User: The target is a putative restriction endonuclease domain-containing protein from Cyanophyceae, possibly just one domain of it.

Target sequence: MIAIPHYFSAEEYLQWEDQQEEKHEYVDGMIYAIAGASESHVDVTTNLTVILANHLRGRDCKLFPSDMRLNIASKNIYYYPDLLVTCDERDRLNKKHKNYPCLIIEVLSESTEAKDRGVKFAHYQTIESLQEYVLVSQWEQRVEVFRRDRKFWLLQTYTIDEIVELQSINIEIPIAAIYESVDFDR

Starting binder: KKVYLVLLYDSDDDGEELLEEAKEIVRRYLAENGRDSSDYIRRAERRFDEFLRRFDDDDDDALLLAILID

Modelled complex:
């Protein structure tokens, strides 16, 4: 944590970030390092990437795992969600970041869970295109889907032997597929 | 399976409008599942009233409200 605030403009952040070996998030002048992922985090993210990429093949929507920046322009923010899906033609023009996801998925880690449930969710909520926000546990078979309804979100939690519904992209996923070959002790 | 109605409340929002919106969502969700919403509407009214009183004492943070609706 920085003891004295070090403010970057968004342009300064983007230029600086392009030179870094590791990713950093940007929140209105402040830069935050992103912690490395555990093996189980990577395995869950990989399973989701395969499932969603196959589902979206040949459709108007596109999946972007891990390394795509999400810009929340109204808040002057750049994040790297674990997965995002966008179906908006405006996102086809920008190669470096996306603005209009319909779906964001975060795989929870000890260092990020509080933010993913709090301040990050509040920031993602300002993205009017966003229909579903999904939190995926790396410690047990548990998926939480927040589905937007105007100013509210309907939260539906899925656990072992259940089928996860993602209405934004019209897919049903057995939860076991998300956790295939995942070793929770890692 | 439990379903919650979740709000990340912003101080700019009108509490009465939000409550009416919540009731509308609850009615629609439960009607689509062939279920009566009366008890859940009363629960939403109670939880909203308690929630808004606490937020009025707090200057700057968005608050998370979660109401069980199924």
């Amino acid at each position: 944590m920085i003891a004295i605030p070090h403010y970057f403009s968004a342009e300064e952040y983007l230029q600086w970030e392009d030179q870094q070996e590791e990713k950093h998030e940007y929140v209105d002048g402040m830069i935050y390092a992103i912690a490395g992922a555990s093996e189980s985090h990577v395995d869950v993210t990989t399973n989701l990437t395969v499932i969603l990429a196959n589902h979206l093949r040949g459709r108007d929507c596109k999946l972007f795992p891990s390394d795509m920046r999400l810009n929340i322009a109204s808040k002057n923010i750049y994040y790297y969600p674990d997965l995002l899906v966008t179906c908006d033609e405006r996102d086809r023009l920008n190669k470096k970041h996306k603005n209009y996801p319909c779906l964001i998925i975060e795989v929870l880690s000890e260092s990020t869970e509080a933010k993913d449930r709090g301040v990050k969710f509040a920031h993602y909520q300002t993205i009017e295109s966003l229909q579903e926000y999904v939190l995926v546990s790396q410690w047990e078979q548990r998926v939480e889907v927040f589905r937007r309804d105007r100013k509210f979100w309907l939260l539906q939690t899925y656990t072992i032997d259940e089928i996860v519904e993602l209405q934004s992209i019209n897919i049903e996923i057995p939860i076991a597929a998300i956790y295939e070959s995942v070793d929770f002790d890692r | 399976k439990k379903v919650y109605l979740v709000l990340l409340y912003d101080s700019d929002d009108d509490g009465e409008e939000l409550l009416e919106e919540a009731k509308e969502i609850v009615r629609r969700y439960l009607a689509e599942n062939g279920r009566d919403s009366s008890d859940y509407i009363r629960r939403a009214e109670r939880r909203f009233d308690e929630f808004l009183r606490r937020f009025d004492d707090d200057d700057d943070d968005a608050l998370l409200l979660a109401i069980l609706i199924d």

Advisor: Every structure and outcome here is computed, and no binding has been measured.

User: The first round is K1Y+K2V+Y4I+L7I. Binder Lys1 contacts target Gln156 and Glu162, Lys2 grazes the neighboring strand, Tyr4 pairs backbones with target Leu155, and Leu7 touches target Phe152. What happens?

Advisor: The predicted effect is strongly negative. Tyr1 loses the salt bridge, Ile4 loses the pairing, Val2 meets target Leu154, and Ile7 shifts to target Gln125. The binder's first strand probably slips out of place.

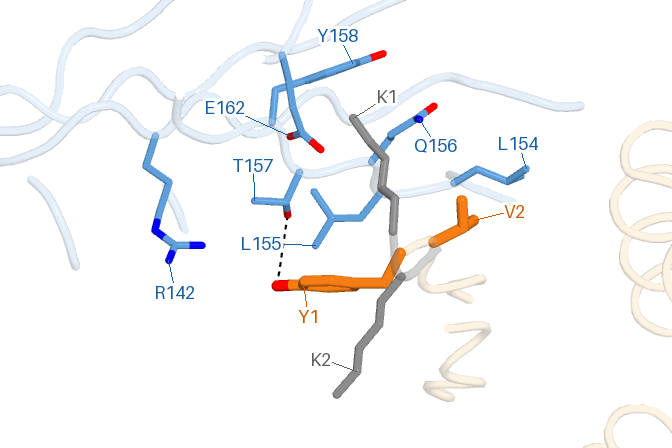
K1Y and K2V near target Leu154, Gln156 and Glu162, with old side chains gray, new ones orange and target residues blue. Here and below, any dashes link polar atoms that lie close in one sampled model; the discussion ignores those that don't recur across predictions.

User: What about Y4L+L5I+I25L? Besides Tyr4, this changes strand residue Leu5, against target Phe152 and Leu154, and first-helix Ile25, against target Asp149 and Phe152.

Advisor: The modelled interface deteriorates sharply, and no reliable pose emerges. All the replacements are hydrophobic, so shape may matter here.

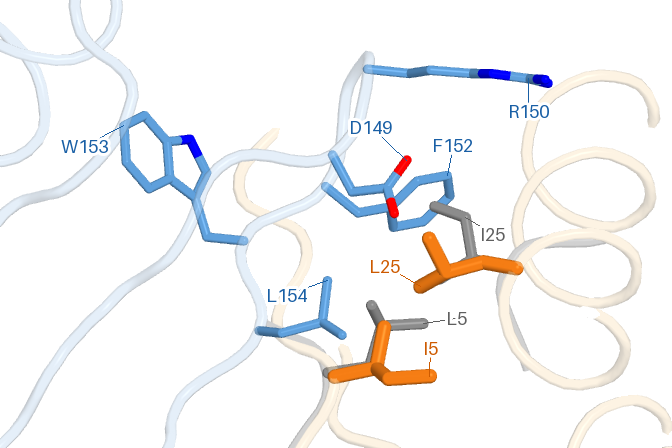
I25L and L5I beside target Asp149, Phe152 and Leu154.

User: Next is L8I+L18D+E21L+L52V. Leu8 touches target Phe121, Ala122 and Gln125. First-helix Leu18 and Glu21 touch target Lys151 and Phe152, with Glu21 also reaching Arg150. Leu52 has no lasting contact.

Advisor: This is predicted to be deleterious. Ile8 loses Ala122 and a backbone hydrogen bond to Gln125, while Leu21 keeps its neighbors but cannot hydrogen-bond to Lys151. Asp18 forms a salt bridge with Lys151 but leaves Phe152, possibly a poor trade.

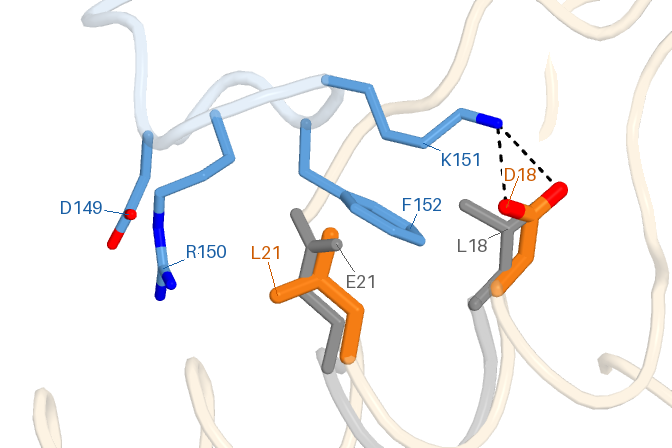
E21L and L18D near target Arg150, Lys151 and Phe152.

User: And K1R+L5I, changing the lysine paired with target Glu162 and the leucine on target Phe152 and Leu154?

Advisor: It is predicted to destabilize the complex severely, leaving no trustworthy pose. Arginine preserves the charge, so suspicion falls on Ile5, whose branch near the backbone may fit badly.

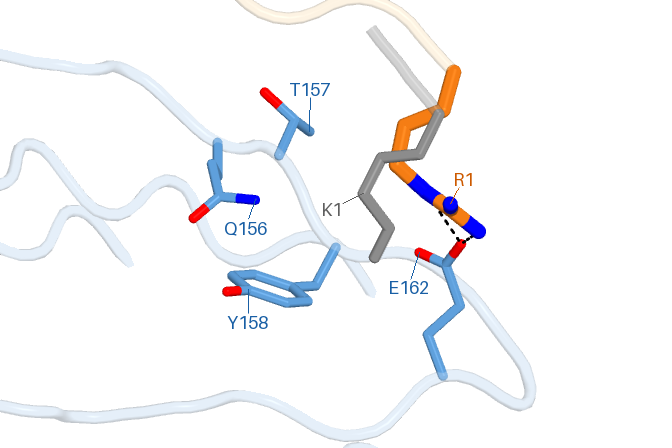
K1R near target Gln156 and Glu162.

User: How does K2P+L7M+L8T fare? Lys2 only brushes the target, Leu7 rests on its Phe152, and Leu8 lies against its helix at Phe121 and Ala122.

Advisor: The predicted effect is positive, and this becomes the reference. Met7 reaches both Lys151 and Phe152, and Thr8 hydrogen-bonds to target Gln125. Pro2 makes no stable contact, but binder Val3 and Tyr29 gain target Leu154. Methionine's flexibility and threonine's hydroxyl may both help.

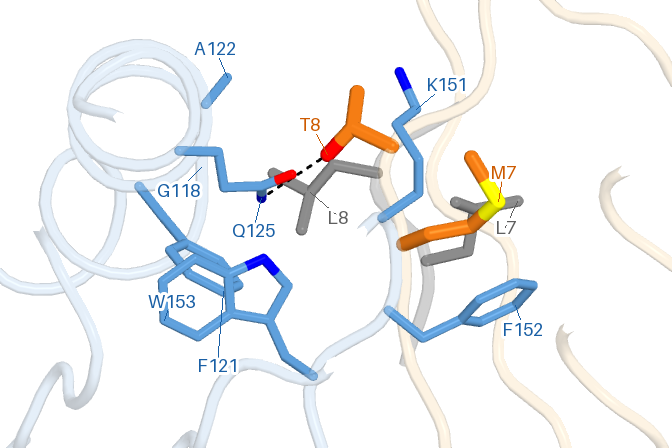
L8T and L7M with target Phe121, Gln125, Lys151 and Phe152.

User: Then comes E21L+A31G+Y40A+A44V. Only Glu21 holds the target, touching Arg150 and Phe152 and hydrogen-bonding to the Lys151 backbone.

Advisor: The modelled interface improves, so all four substitutions carry forward. Leu21 still touches Arg150 and Phe152, while binder Lys1 trades its salt bridge for contact with target Tyr158. Leucine plausibly suits the aromatic ring, though the other changes could act through the binder's fold.

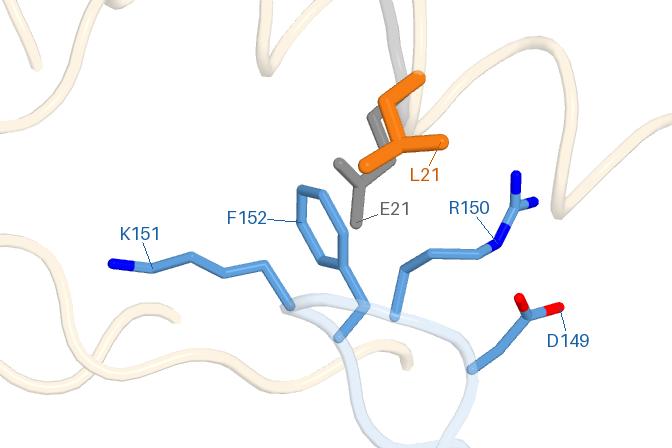
E21L beside target Arg150, Lys151 and Phe152.

User: What of L5H+L18S+L21F+E24R? These leucines all touch target Phe152, and first-helix Glu24 forms a salt bridge with target Arg150.

Advisor: The set is predicted to be highly deleterious, with no dependable pose. Polar residues replace hydrophobic cover, and Arg24 would face another positive charge. Either could be responsible.

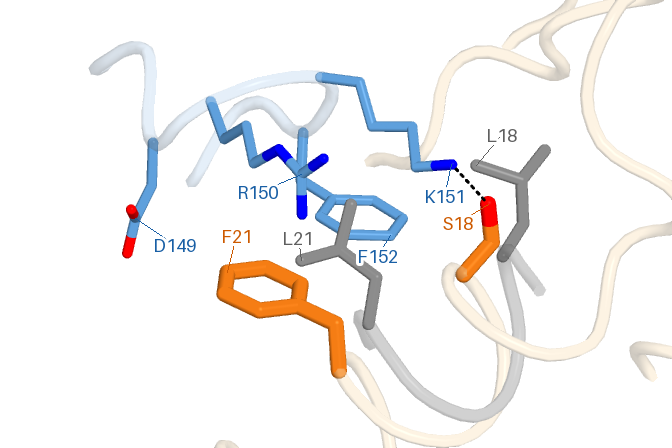
L21F and L18S near target Lys151 and Phe152.

User: Consider E24D+I25T+F48L. Glu24 pairs with target Arg150, Ile25 contacts target Asp149 and Phe152, and second-helix Phe48 also meets Phe152.

Advisor: The predicted effect is very negative. Asp24 keeps the salt bridge and Thr25 adds a hydrogen bond to Arg150, but neither Thr25 nor Leu48 reaches Phe152. Polar contacts apparently cannot replace that packing.

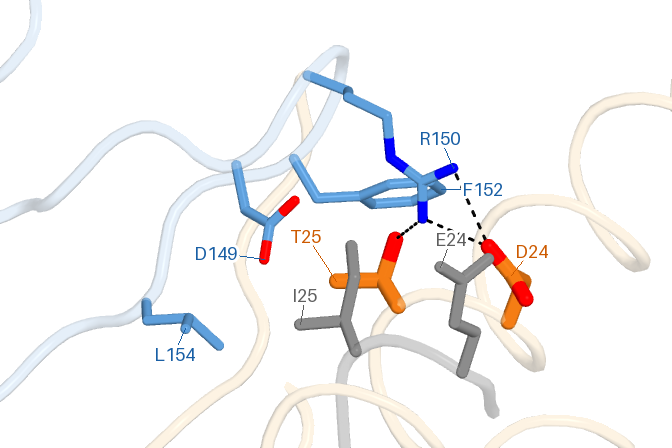
I25T and E24D with target Asp149, Arg150 and Phe152.

User: What does R28K+R47E do? First-helix Arg28 pairs with target Asp149, close to the like-charged Arg150. Second-helix Arg47 has no regular target partner.

Advisor: The pair is predicted to stabilize the complex and gives the new reference. Lys28 keeps both the salt bridge and the positive neighbor, and Glu47 stays off the interface, so the contacts do not explain the gain.

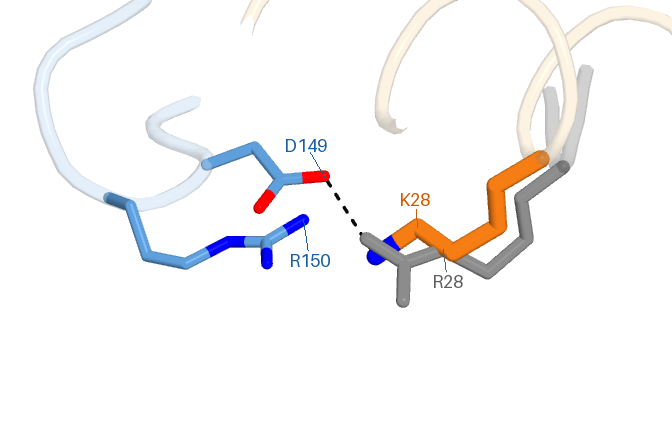
R28K beside target Asp149 and Arg150.

User: Now K1G+T8N+S37P+D58E. In this reference, Lys1 touches target Gln156 and again pairs with Glu162, while Thr8 hydrogen-bonds to target Gln125. The others lack steady contacts.

Advisor: This is predicted to be neutral, and the reference stays. Gly1 only skims the target, and Asn8 still bonds to Gln125. The terminal salt bridge looks dispensable.

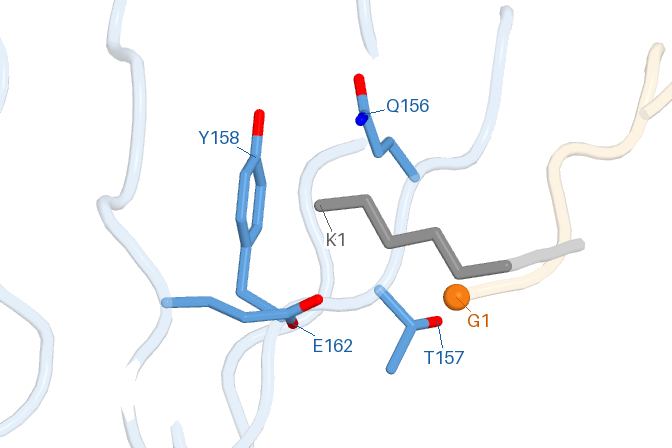
K1G near target Gln156, Thr157 and Glu162.

User: And K1G+D39P+L64M? Of these, only Lys1 engages the target, at Gln156 and Glu162.

Advisor: The modelled interface holds about level. Met64, on the binder's second strand, reaches target Phe121, while binder Val6 loses target Phe146 and Thr8 loses its backbone hydrogen bond. These shifts may offset each other.

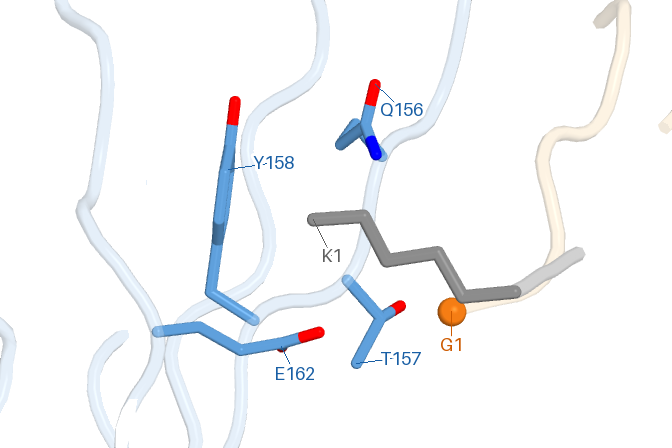
K1G with target Gln156 and Glu162.

User: What about K1G+Y9F+L18D+K23L? Lys1 pairs with target Glu162, and Leu18 lies on target Lys151 and Phe152. Tyr9 and Lys23 have no consistent contact.

Advisor: Here the predicted effect is negative. Gly1 bonds to Glu162 through its backbone, and Asp18 again gives up Phe152 for a salt bridge with Lys151. Since K1G is tolerated elsewhere, Asp18 is the likelier cause.

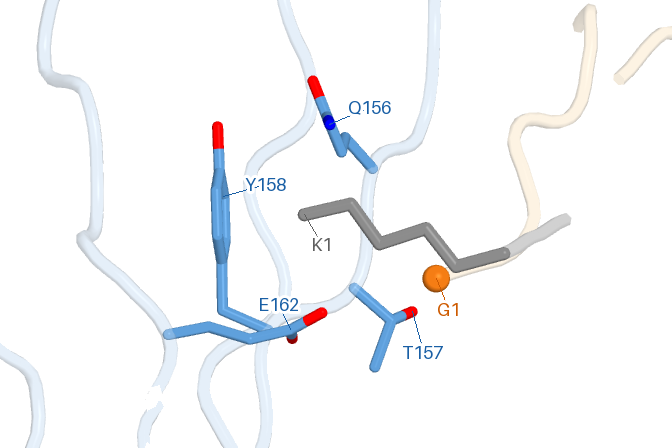
K1G near target Thr157 and Glu162.

User: Next is M7N+A22M+F48Y. Met7, first-helix Ala22 and Phe48 all touch target Phe152, and Met7 also touches target Lys151.

Advisor: The modelled interface deteriorates greatly. Asn7 and Met22 retain Phe152, but Tyr48 leaves it, and neither Asn7 nor binder Leu18 holds Lys151. Added bulk and polarity may disturb the pocket around the ring.

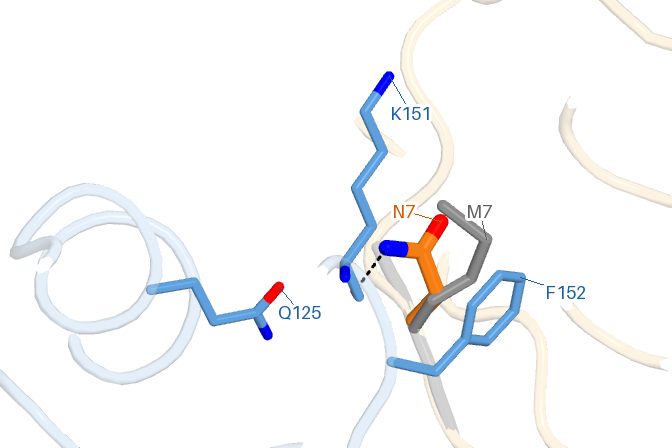
M7N beside target Lys151 and Phe152.

User: How about D10K+A22G? Loop residue Asp10 has no steady partner, and Ala22 sits against target Phe152.

Advisor: Little change is predicted, so neither is kept. Lys10 finds no partner either, and Gly22 scarcely reaches the ring, suggesting that alanine's methyl contributes little.

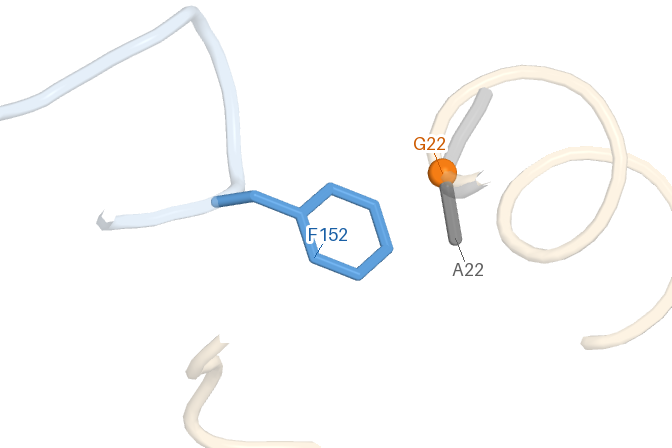
A22G beside target Phe152.

User: And R53A+L64M, in the second helix and second strand, where neither residue holds the target?

Advisor: The predicted effect is neutral. Met64 again reaches target Phe121, but this contact seems to add little.

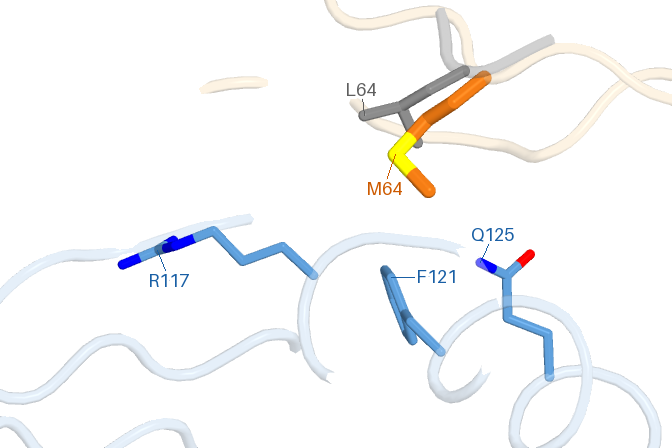
L64M near target Arg117, Phe121 and Gln125.

User: What does A22G+L65V do? Ala22 touches target Phe152, while second-strand Leu65 makes no lasting contact.

Advisor: The modelled interface is essentially unchanged. Gly22 again only grazes Phe152, and Val65 stays off the target, so both positions seem to have some latitude.

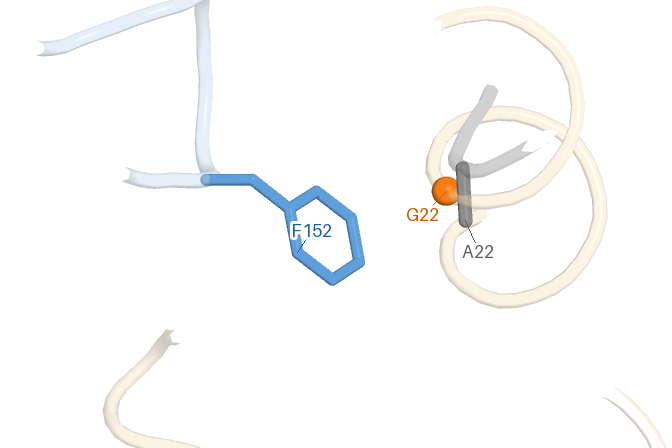
A22G with target Phe152.

User: Which design is best overall, and what does this target want?

Advisor: The best is the reference from round nine, carrying K2P+L7M+L8T+E21L+R28K+A31G+Y40A+A44V+R47E. Its interface is confidently modelled and predicted to be far better than the start's.

Final binder: KPVYLVMTYDSDDDGEELLELAKEIVRKYLGENGRDSSDAIRRVEREFDEFLRRFDDDDDDALLLAILID

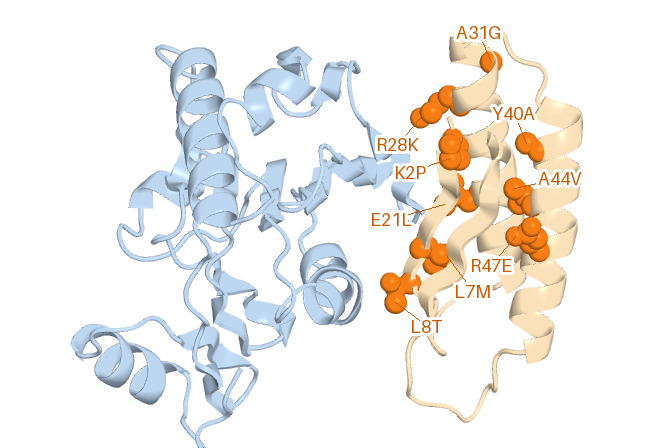
The final complex, with the target pale blue, the binder pale orange and side chains that differ from the start as orange spheres.

The predictions favor a hydrophobic pocket around target Phe152, built from binder Leu5, Met7, Leu18, Leu21, Ile25 and Phe48, with a small residue at 22. They also favor keeping the strand pairing of binder Tyr4 and Val6 with target Leu155 and Trp153. At the rim, the preferred design has a small polar residue at 8 for target Gln125, acids at 13 and 24 for target Lys151 and Arg150, and lysine at 28 for target Asp149. Binder position 1 can do without its side chain.

Every set that replaces Leu5, Leu18, Ile25 or Phe48 is predicted to be deleterious, even with similar side chains, although no substitution is tested alone. Above all, the predictions argue against trading packing on target Phe152 for a salt bridge or hydrogen bond.